Interviewer: The target is a ferredoxin family protein from the TACK group: MRSLSQEKTYLGIPRKEIKWYPTINHELCTGCRICVEFCHEHVYEKQGDKAVVIRPYDCLVGCESCRPRCPVGAISFPSRDELKKILRELRGKYGYG

The starting binder is this nanobody: QVQLVESGGGMVQPGGSLRLSCAASGFKSDDYLDSWVRRAPGKGPEWVSDILEKLDDIWYADSVKGRFTISRDNAKNTLYLQMNSLKPEDTALYYCARVEDYYGISEEHWGQGTQVTVSS

Modelled complex:
Amino acid sequence: MRSLSQEKTYLGIPRKEIKWYPTINHELCTGCRICVEFCHEHVYEKQGDKAVVIRPYDCLVGCESCRPRCPVGAISFPSRDELKKILRELRGKYGYG
Amino acid sequence: QVQLVESGGGMVQPGGSLRLSCAASGFKSDDYLDSWVRRAPGKGPEWVSDILEKLDDIWYADSVKGRFTISRDNAKNTLYLQMNSLKPEDTALYYCARVEDYYGISEEHWGQGTQVTVSS
Repeated sequence: MRSLSQEKTYLGIPRKEIKWYPTINHELCTGCRICVEFCHEHVYEKQGDKAVVIRPYDCLVGCESCRPRCPVGAISFPSRDELKKILRELRGKYGYG
Repeated sequence: QVQLVESGGGMVQPGGSLRLSCAASGFKSDDYLDSWVRRAPGKGPEWVSDILEKLDDIWYADSVKGRFTISRDNAKNTLYLQMNSLKPEDTALYYCARVEDYYGISEEHWGQGTQVTVSS
């Protein structure tokens, strides 16, 4: 069994193995800070005149609530089907085997 | 307090069927993974099947695929394992388990197990 004392997990899977986090299209981003202020997990910061994803693994797995709040549509996430595939593969690796 | 209680085990002949139940109570999270895990005599735990509530997705070990079906009844907060075409190799103590996730903290809970014995 994995130690949980220092490592963030999701359903027993190390969070850093789960490729679920936002991507910002910096050609569209205006630096408005809406995502920075909206995200309760503090995934984003403003750097220069753009928002950047600085804490991707603090994004809650399956959460994409910030995506529709971007006024220019600069935020994207993997699809639900991609997330299911990711979790299925990792569960095989980190499950009871 | 949280609790998982298995039932439905018993003795059957090869080729027979059993349906296991796992009643869950006291859990509050919508973000959890339910599992069936079995332990045969003298062996370590062997994963059997998972159901992920959030994505409504199901996985099976190759050894049981096509013979076992996991399901849930959310109104009864009960997990099921329908076991068909049982073999002597399926003889084991069957546990249900739930891993809950709450803001990056995962907690694992187990039932006490229900015995399945497949013999001539």

Designer: Every structure and binding effect here is computed, not measured.

Interviewer: Is E108L, in the binder's CDR3, a gain or a loss for binding?

Designer: Seemingly neither; the prediction is a wash. The starting design has no reliable placement on the target. The new Leu108 rests against the target's Tyr96, but that hydrophobic contact brings no clear benefit, so the start remains the incumbent.

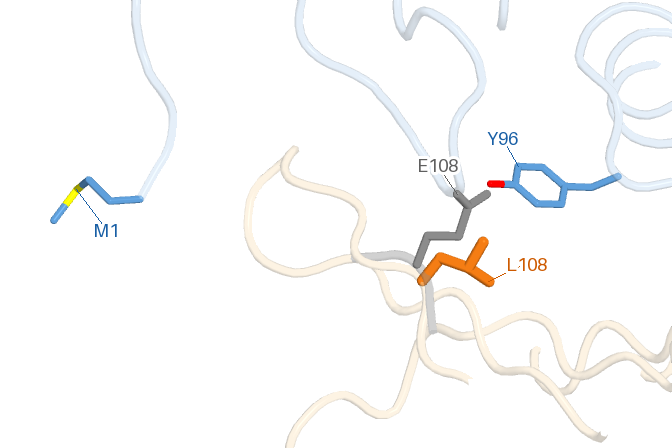
E108L is shown with the old side chain in gray, the new one in orange, and target residues Met1 and Tyr96 in blue. The close-ups each come from a single predicted structure, whose polar contacts are dashed; the description keeps to bonds found in a majority of the models.

Interviewer: Any binding penalty from K54E in CDR2 with G104Q in CDR3?

Designer: Yes, a predicted penalty. One change reverses a charge and the other gives a flexible glycine a polar side chain. Neither design docks convincingly, so contacts cannot say which matters.

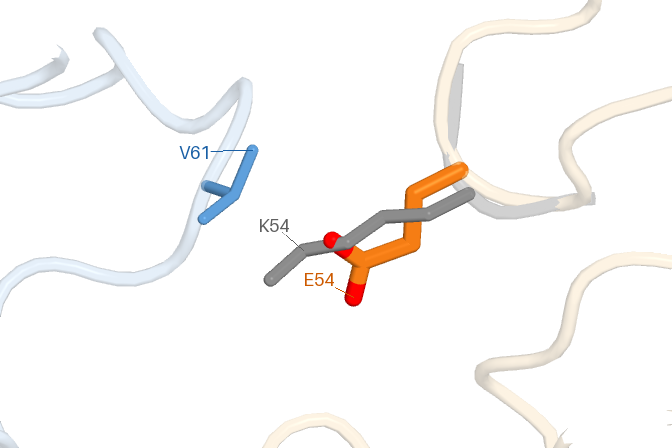
K54E appears with target Val61, the old binder laid onto the new pose.

Interviewer: What would you expect from D57T in CDR2 and V99K in CDR3?

Designer: Expect roughly unchanged binding. Removing an acid and adding a lysine makes the binder more positive, but its placement stays uncertain, and neither change is kept.

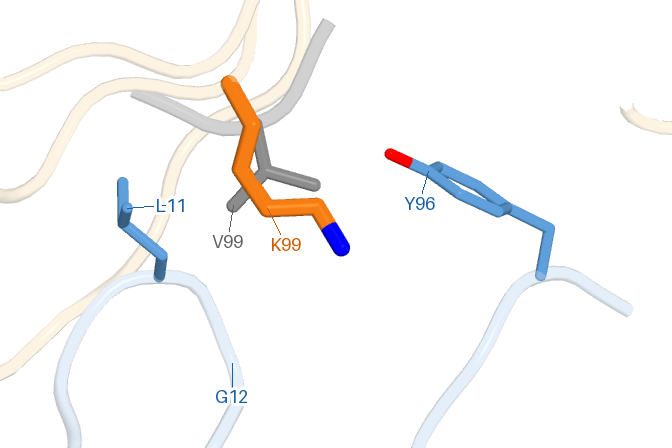
V99K is shown with target Leu11, Gly12 and Tyr96.

Interviewer: Does combining K54E, V99I and G104Q leave affinity intact?

Designer: No, predicted affinity drops. Adding a slightly larger hydrophobic residue at binder position 99 does not rescue the earlier pair, and there is still no dependable pose to interpret.

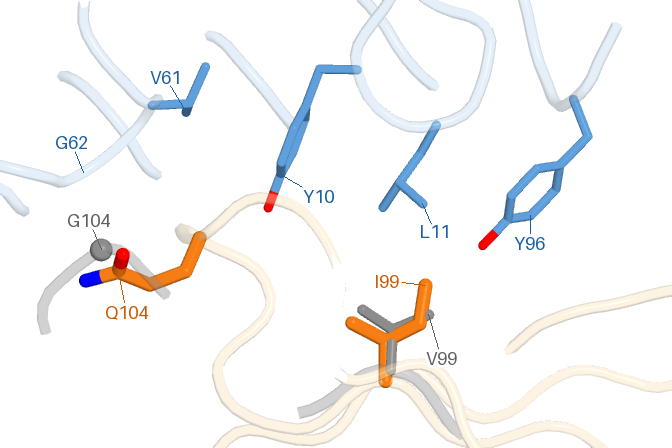
G104Q and V99I appear with target Tyr10, Leu11, Val61, Gly62 and Tyr96, the old binder laid onto the new pose.

Interviewer: Is binding preserved in the D57R variant?

Designer: No, it's reduced in the prediction. This turns a negative CDR2 side chain positive. The target's many lysines and arginines might repel it, though without a settled pose that is only a guess.

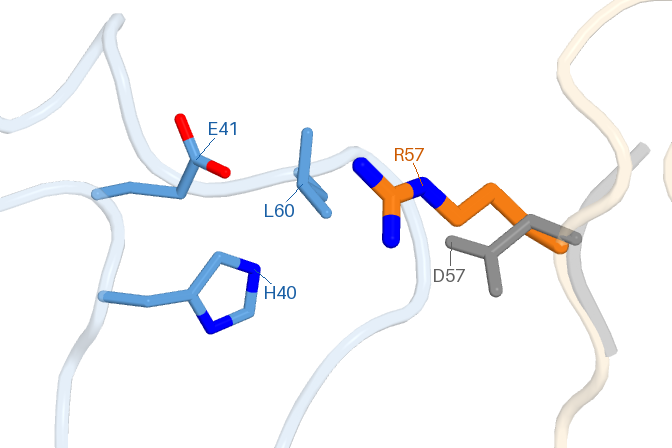
D57R appears with target His40, Glu41 and Leu60, the old binder laid onto the new pose.

Interviewer: Is S106R with E108I a gain or a loss, in your view?

Designer: A loss, as modelled. CDR3 trades a small hydroxyl side chain for a long cation, and an acid for a branched hydrocarbon. No trustworthy contacts explain the result.

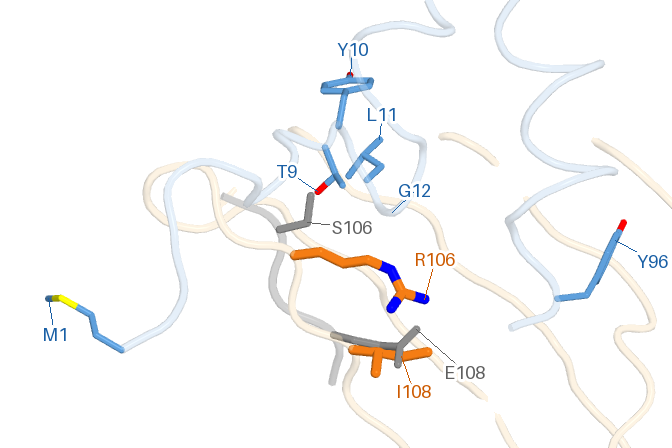
S106R and E108I are shown with target Met1, Thr9 through Gly12, and Tyr96.

Interviewer: Any penalty from E108M alone?

Designer: None predicted, and no bonus either. The binder's Met108 finds no consistent partner on the target. As with leucine, a hydrophobic replacement for this acid seems to accomplish little.

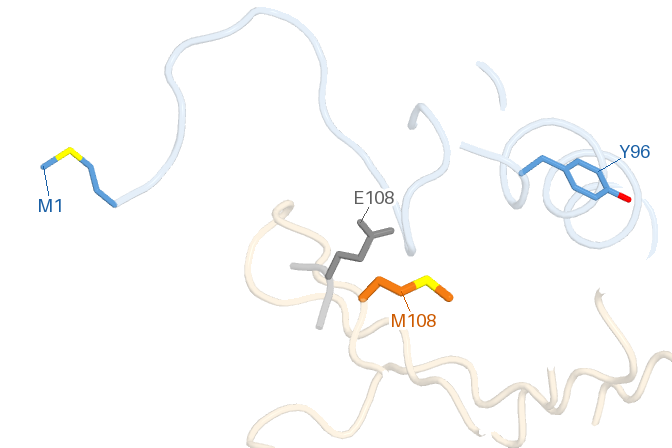
E108M is shown with target Met1 and Tyr96.

Interviewer: What would you expect if L55D were applied to CDR2?

Designer: Expect weaker binding, likely. Aspartate is much harder to bury than leucine, which could matter, but neither design is placed firmly enough to tell.

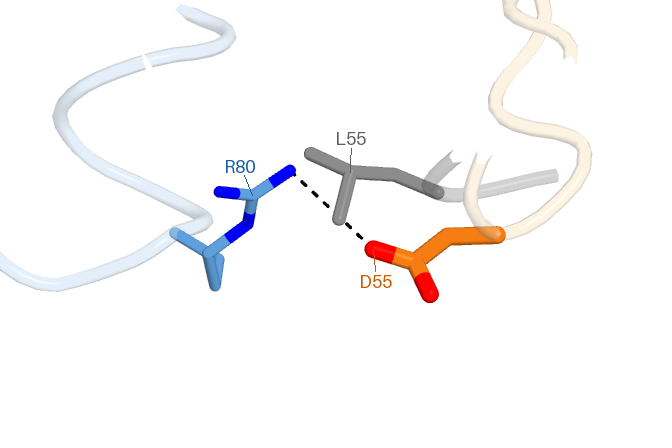
L55D appears with target Arg80, the old binder laid onto the new pose.

Interviewer: Do Y32R, L52G and V99T, one in each CDR, leave affinity intact?

Designer: No, computed affinity drops. All three remove aromatic or hydrophobic surface, but the docking is unresolved and their effects cannot be separated. The start is still the incumbent.

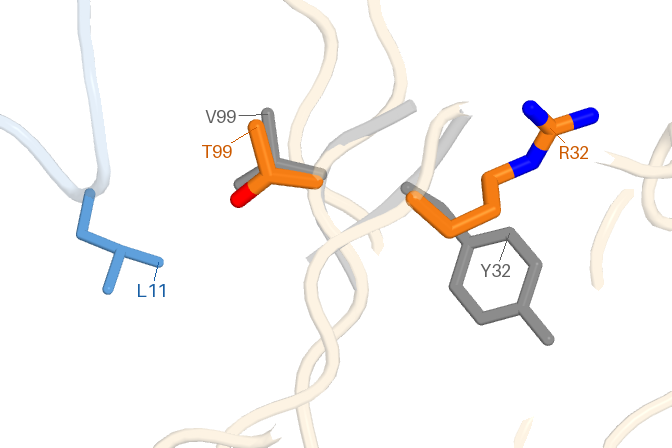
V99T and Y32R appear with target Leu11, the old binder laid onto the new pose.

Interviewer: Is binding preserved with G104H in CDR3?

Designer: Preserved and greatly improved, by prediction. The glycine version has no definite pose, whereas the binder's His104 nestles against the target's Lys8, Arg15, Asp58 and Leu60. Its backbone hydrogen-bonds to both the backbone and side chain of target Thr9, and its ring bonds to the backbone of Asp58. A ring that both packs and hydrogen-bonds plausibly anchors the loop in this partly polar patch. This variant becomes the incumbent.

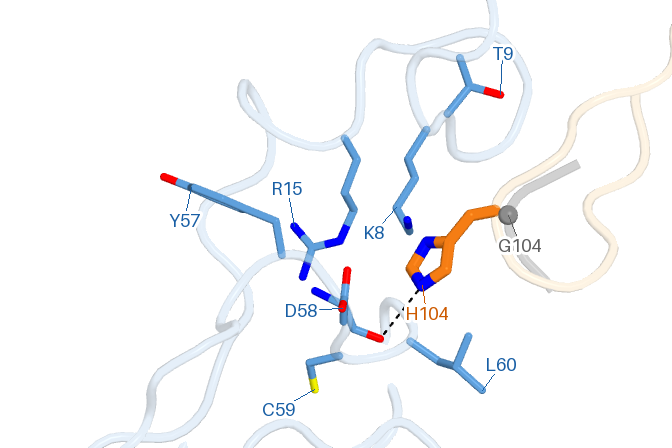
G104H is shown with target Lys8, Thr9, Arg15 and Tyr57 through Leu60.

Interviewer: Any penalty from D31I in CDR1 with I105K in CDR3?

Designer: Yes, a modelled penalty. The binder's Asp31 packs against and hydrogen-bonds to target Tyr10. Isoleucine keeps the packing and reaches target Leu11, but cannot make that bond. Lys105 only grazes the target, as Ile105 does. Elsewhere, binder Leu52 and Asp101 gain contacts with Leu11, while packing against the target's Arg15, Leu60 and Lys84 is lost. The trade appears unfavorable.

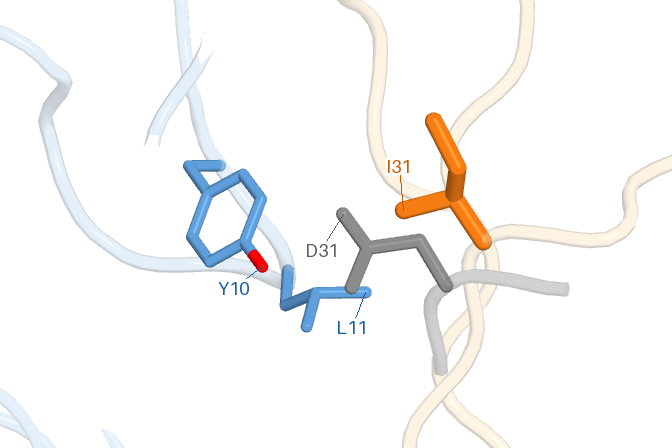
D31I is shown with target Tyr10 and Leu11.

Interviewer: What would you expect from D31I paired with Y103H instead?

Designer: Expect weaker binding. Binder Ile31 again exchanges the hydrogen bond to target Tyr10 for contact with Leu11. In CDR3, Tyr103 leans on target Leu60, but histidine there holds nothing steadily, and neighboring His104 loses part of its grip. New contacts from binder Trp59 and Asp101 apparently do not compensate. Both variants share D31I, though neither isolates it.

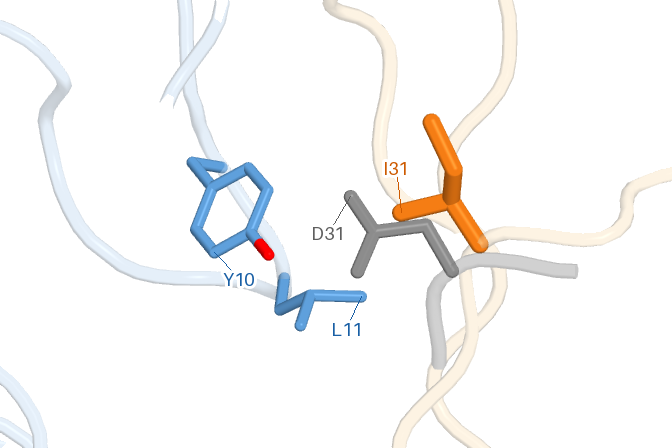
This variant's D31I is drawn beside target Tyr10 and Leu11.

Interviewer: Does D50M in CDR2 leave affinity intact?

Designer: No, predicted affinity drops sharply. The binder's Asp50 forms a salt bridge with Arg91 on a target helix. Methionine cannot pair with that charge, and the binder adopts a different pose in which Met50 merely brushes target Met1 and Leu11. This single change suggests that the acid helps set the binder's whole orientation.

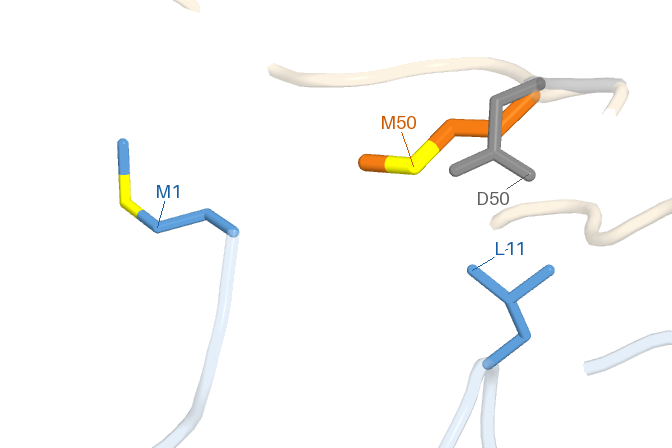
D50M appears with target Met1 and Leu11, the old binder laid onto the new pose.

Interviewer: Is binding preserved with L52N, Y103G and I105Y together?

Designer: No, it's predicted to be greatly reduced. In the incumbent, Leu52 lies against target Leu87, Tyr103 against target Leu60, and Ile105 just reaches target Thr9. The variant has no reliable pose at all. Giving up hydrophobic packing in two loops at once may be responsible, but no single change can be blamed.

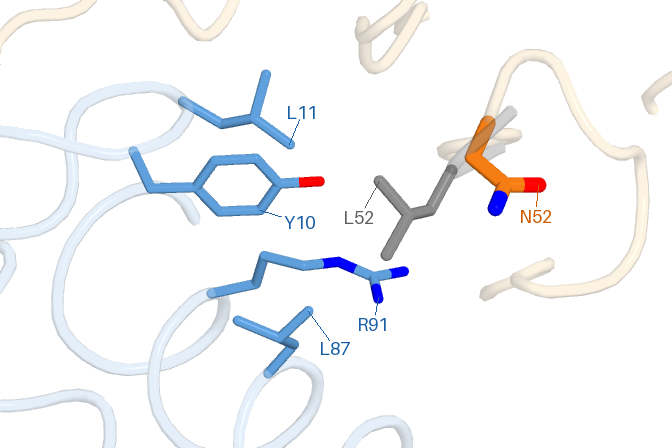
L52N appears with target Tyr10, Leu11, Leu87 and Arg91, the variant laid onto the earlier design's pose.

Interviewer: Would you call Y102D in CDR3 a gain or a loss?

Designer: Seemingly a loss, by computation. Neither side chain keeps hold of the target, so the effect looks indirect. The binder's His104 loses its contacts with target Arg15 and Asp58. Perhaps tyrosine supports the loop's shape, or the added acid is unwelcome near Asp58.

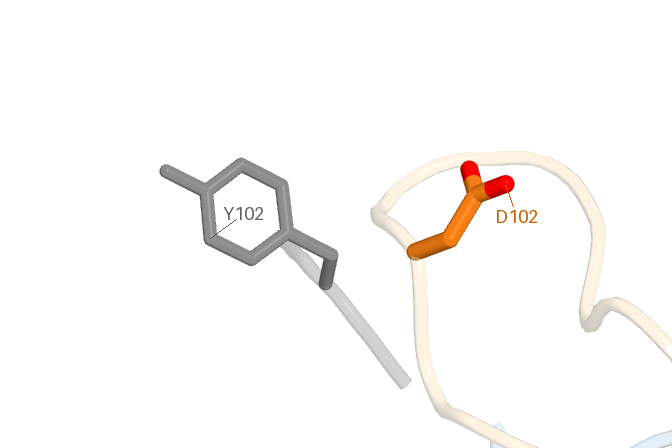
Y102D is shown with no target residue close enough to draw.

Interviewer: Any penalty from L52M with I105Y?

Designer: None; it's a predicted bonus. The direct contacts hardly explain it: binder Met52 packs against target Leu87 as leucine does, and Tyr105 only skims target Thr9, like isoleucine. Elsewhere, the binder's Asp50 gains a salt bridge to target Arg88, its Trp59 packs against that arginine, and its His104 hydrogen-bonds to target Glu41.

In exchange, binder Asp57 loses its bridge to target Arg91, Asp101 its packing against target Leu11, and His104 its bond to the side chain of target Thr9. The pair may let the interface settle more favorably. Both changes join G104H in the incumbent.

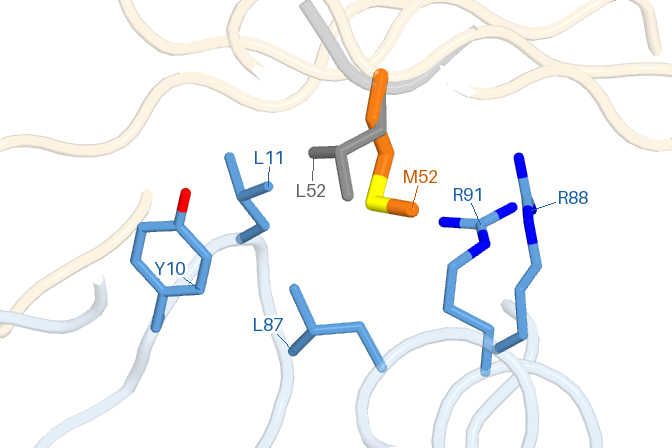
L52M is shown with target Tyr10, Leu11, Leu87, Arg88 and Arg91.

Interviewer: What would you expect from D56G in CDR2, with D101Q and Y103G in CDR3?

Designer: Expect stronger binding, probably. The binder's Asp101 only packs against target Tyr10. Glutamine keeps that contact and hydrogen-bonds to the target backbone at Thr9 and Leu11, plausibly because it reaches farther and can donate as well as accept. Binder position 56 stays at the fringe of target Arg80, while Gly103 gives up most of the contact with target Leu60.

The binder's Tyr105 now rests on target Lys8, although its His104 and Ser106 lose bonds to the target backbone at Asp58 and Leu11, respectively. Glutamine is a tempting explanation, but the three changes arrive together, and all pass into the incumbent.

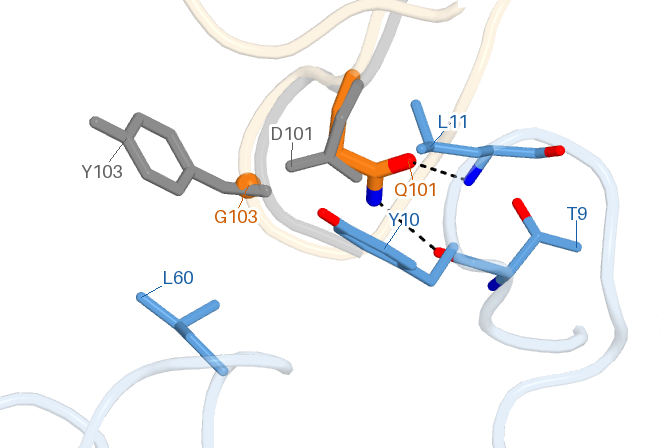
D101Q and Y103G are shown with target Thr9, Tyr10, Leu11 and Leu60.

Interviewer: Do D57W and H104R leave affinity intact?

Designer: No, modelled affinity falls steeply. Binder Trp57 spreads over the target's Leu87, Arg88 and Arg91, but the salt bridges from binder Asp57 and Asp50 to Arg88 disappear, and Met52 shifts from target Leu87 to Leu11. Binder Arg104 keeps the backbone bond to target Thr9 and forms salt bridges with Glu41 and Asp58, yet loses histidine's packing against Leu60 and puts a positive charge beside target Lys8. Either change could be costly, and the new contacts apparently cannot replace those they displace.

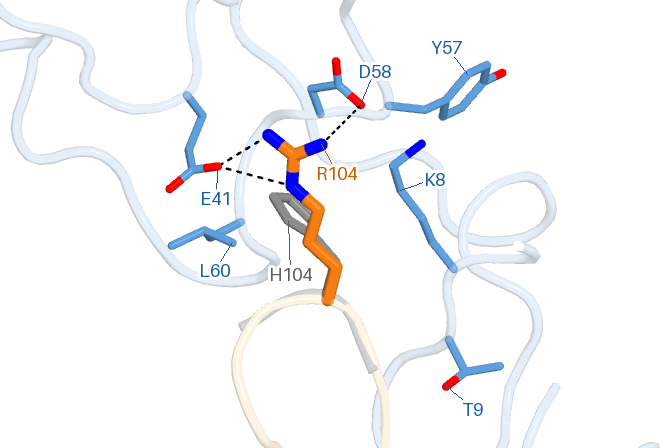
H104R is shown with target Lys8, Thr9, Glu41, Tyr57, Asp58 and Leu60.

Interviewer: Which design comes out best overall?

Designer: The incumbent carrying L52M, D56G, D101Q, Y103G, G104H and I105Y. It has a confidently modelled interface and is predicted to bind far better than the start. Its sequence is: QVQLVESGGGMVQPGGSLRLSCAASGFKSDDYLDSWVRRAPGKGPEWVSDIMEKLGDIWYADSVKGRFTISRDNAKNTLYLQMNSLKPEDTALYYCARVEQYGHYSEEHWGQGTQVTVSS

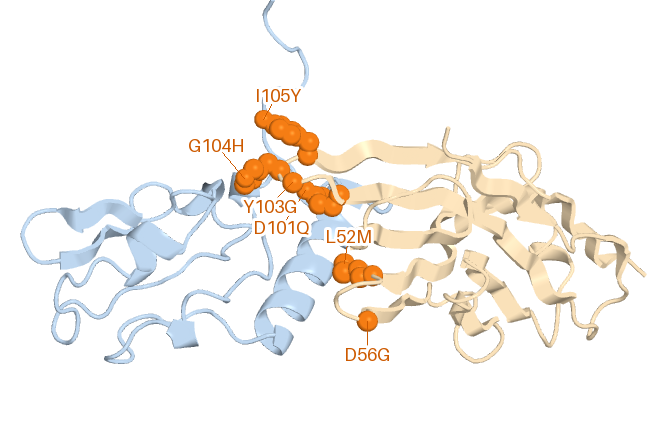
The final complex has the target in pale blue and the binder in pale orange, with side chains that differ from the start as orange spheres.

Interviewer: So what does this target want from a binder?

Designer: The predictions favor a grip on two surfaces. Against the target's loops, the clearest preference is histidine at binder position 104, packed among target Lys8, Asp58 and Leu60 and hydrogen-bonded to Thr9 and Glu41. The target stretch from Thr9 to Gly12 takes hydrogen bonds from the binder's polar Asp31, Gln101 and Ser106. Binder Leu33 and Val99 give target Leu11 hydrophobic cover, and the ring of Tyr105 lies against target Glu7 and Lys8.

Against the target's basic helical surface, they favor acids in CDR2: Asp50 pairs with target Arg88 and Arg91, and Asp57 with Arg88. Hydrophobic binder residues surround them, with Met52 on target Leu87, Leu55 on Arg80, Leu83 and Lys84, and Trp47 and Trp59 on nearby Tyr96.

They disfavor replacing the binder's Asp50 with methionine, making position 57 positive, or putting aspartate at 55 or 102. Isoleucine at 31, glycine or asparagine at 52, and glutamine or arginine at 104 also look best avoided, though that evidence comes only from combined changes.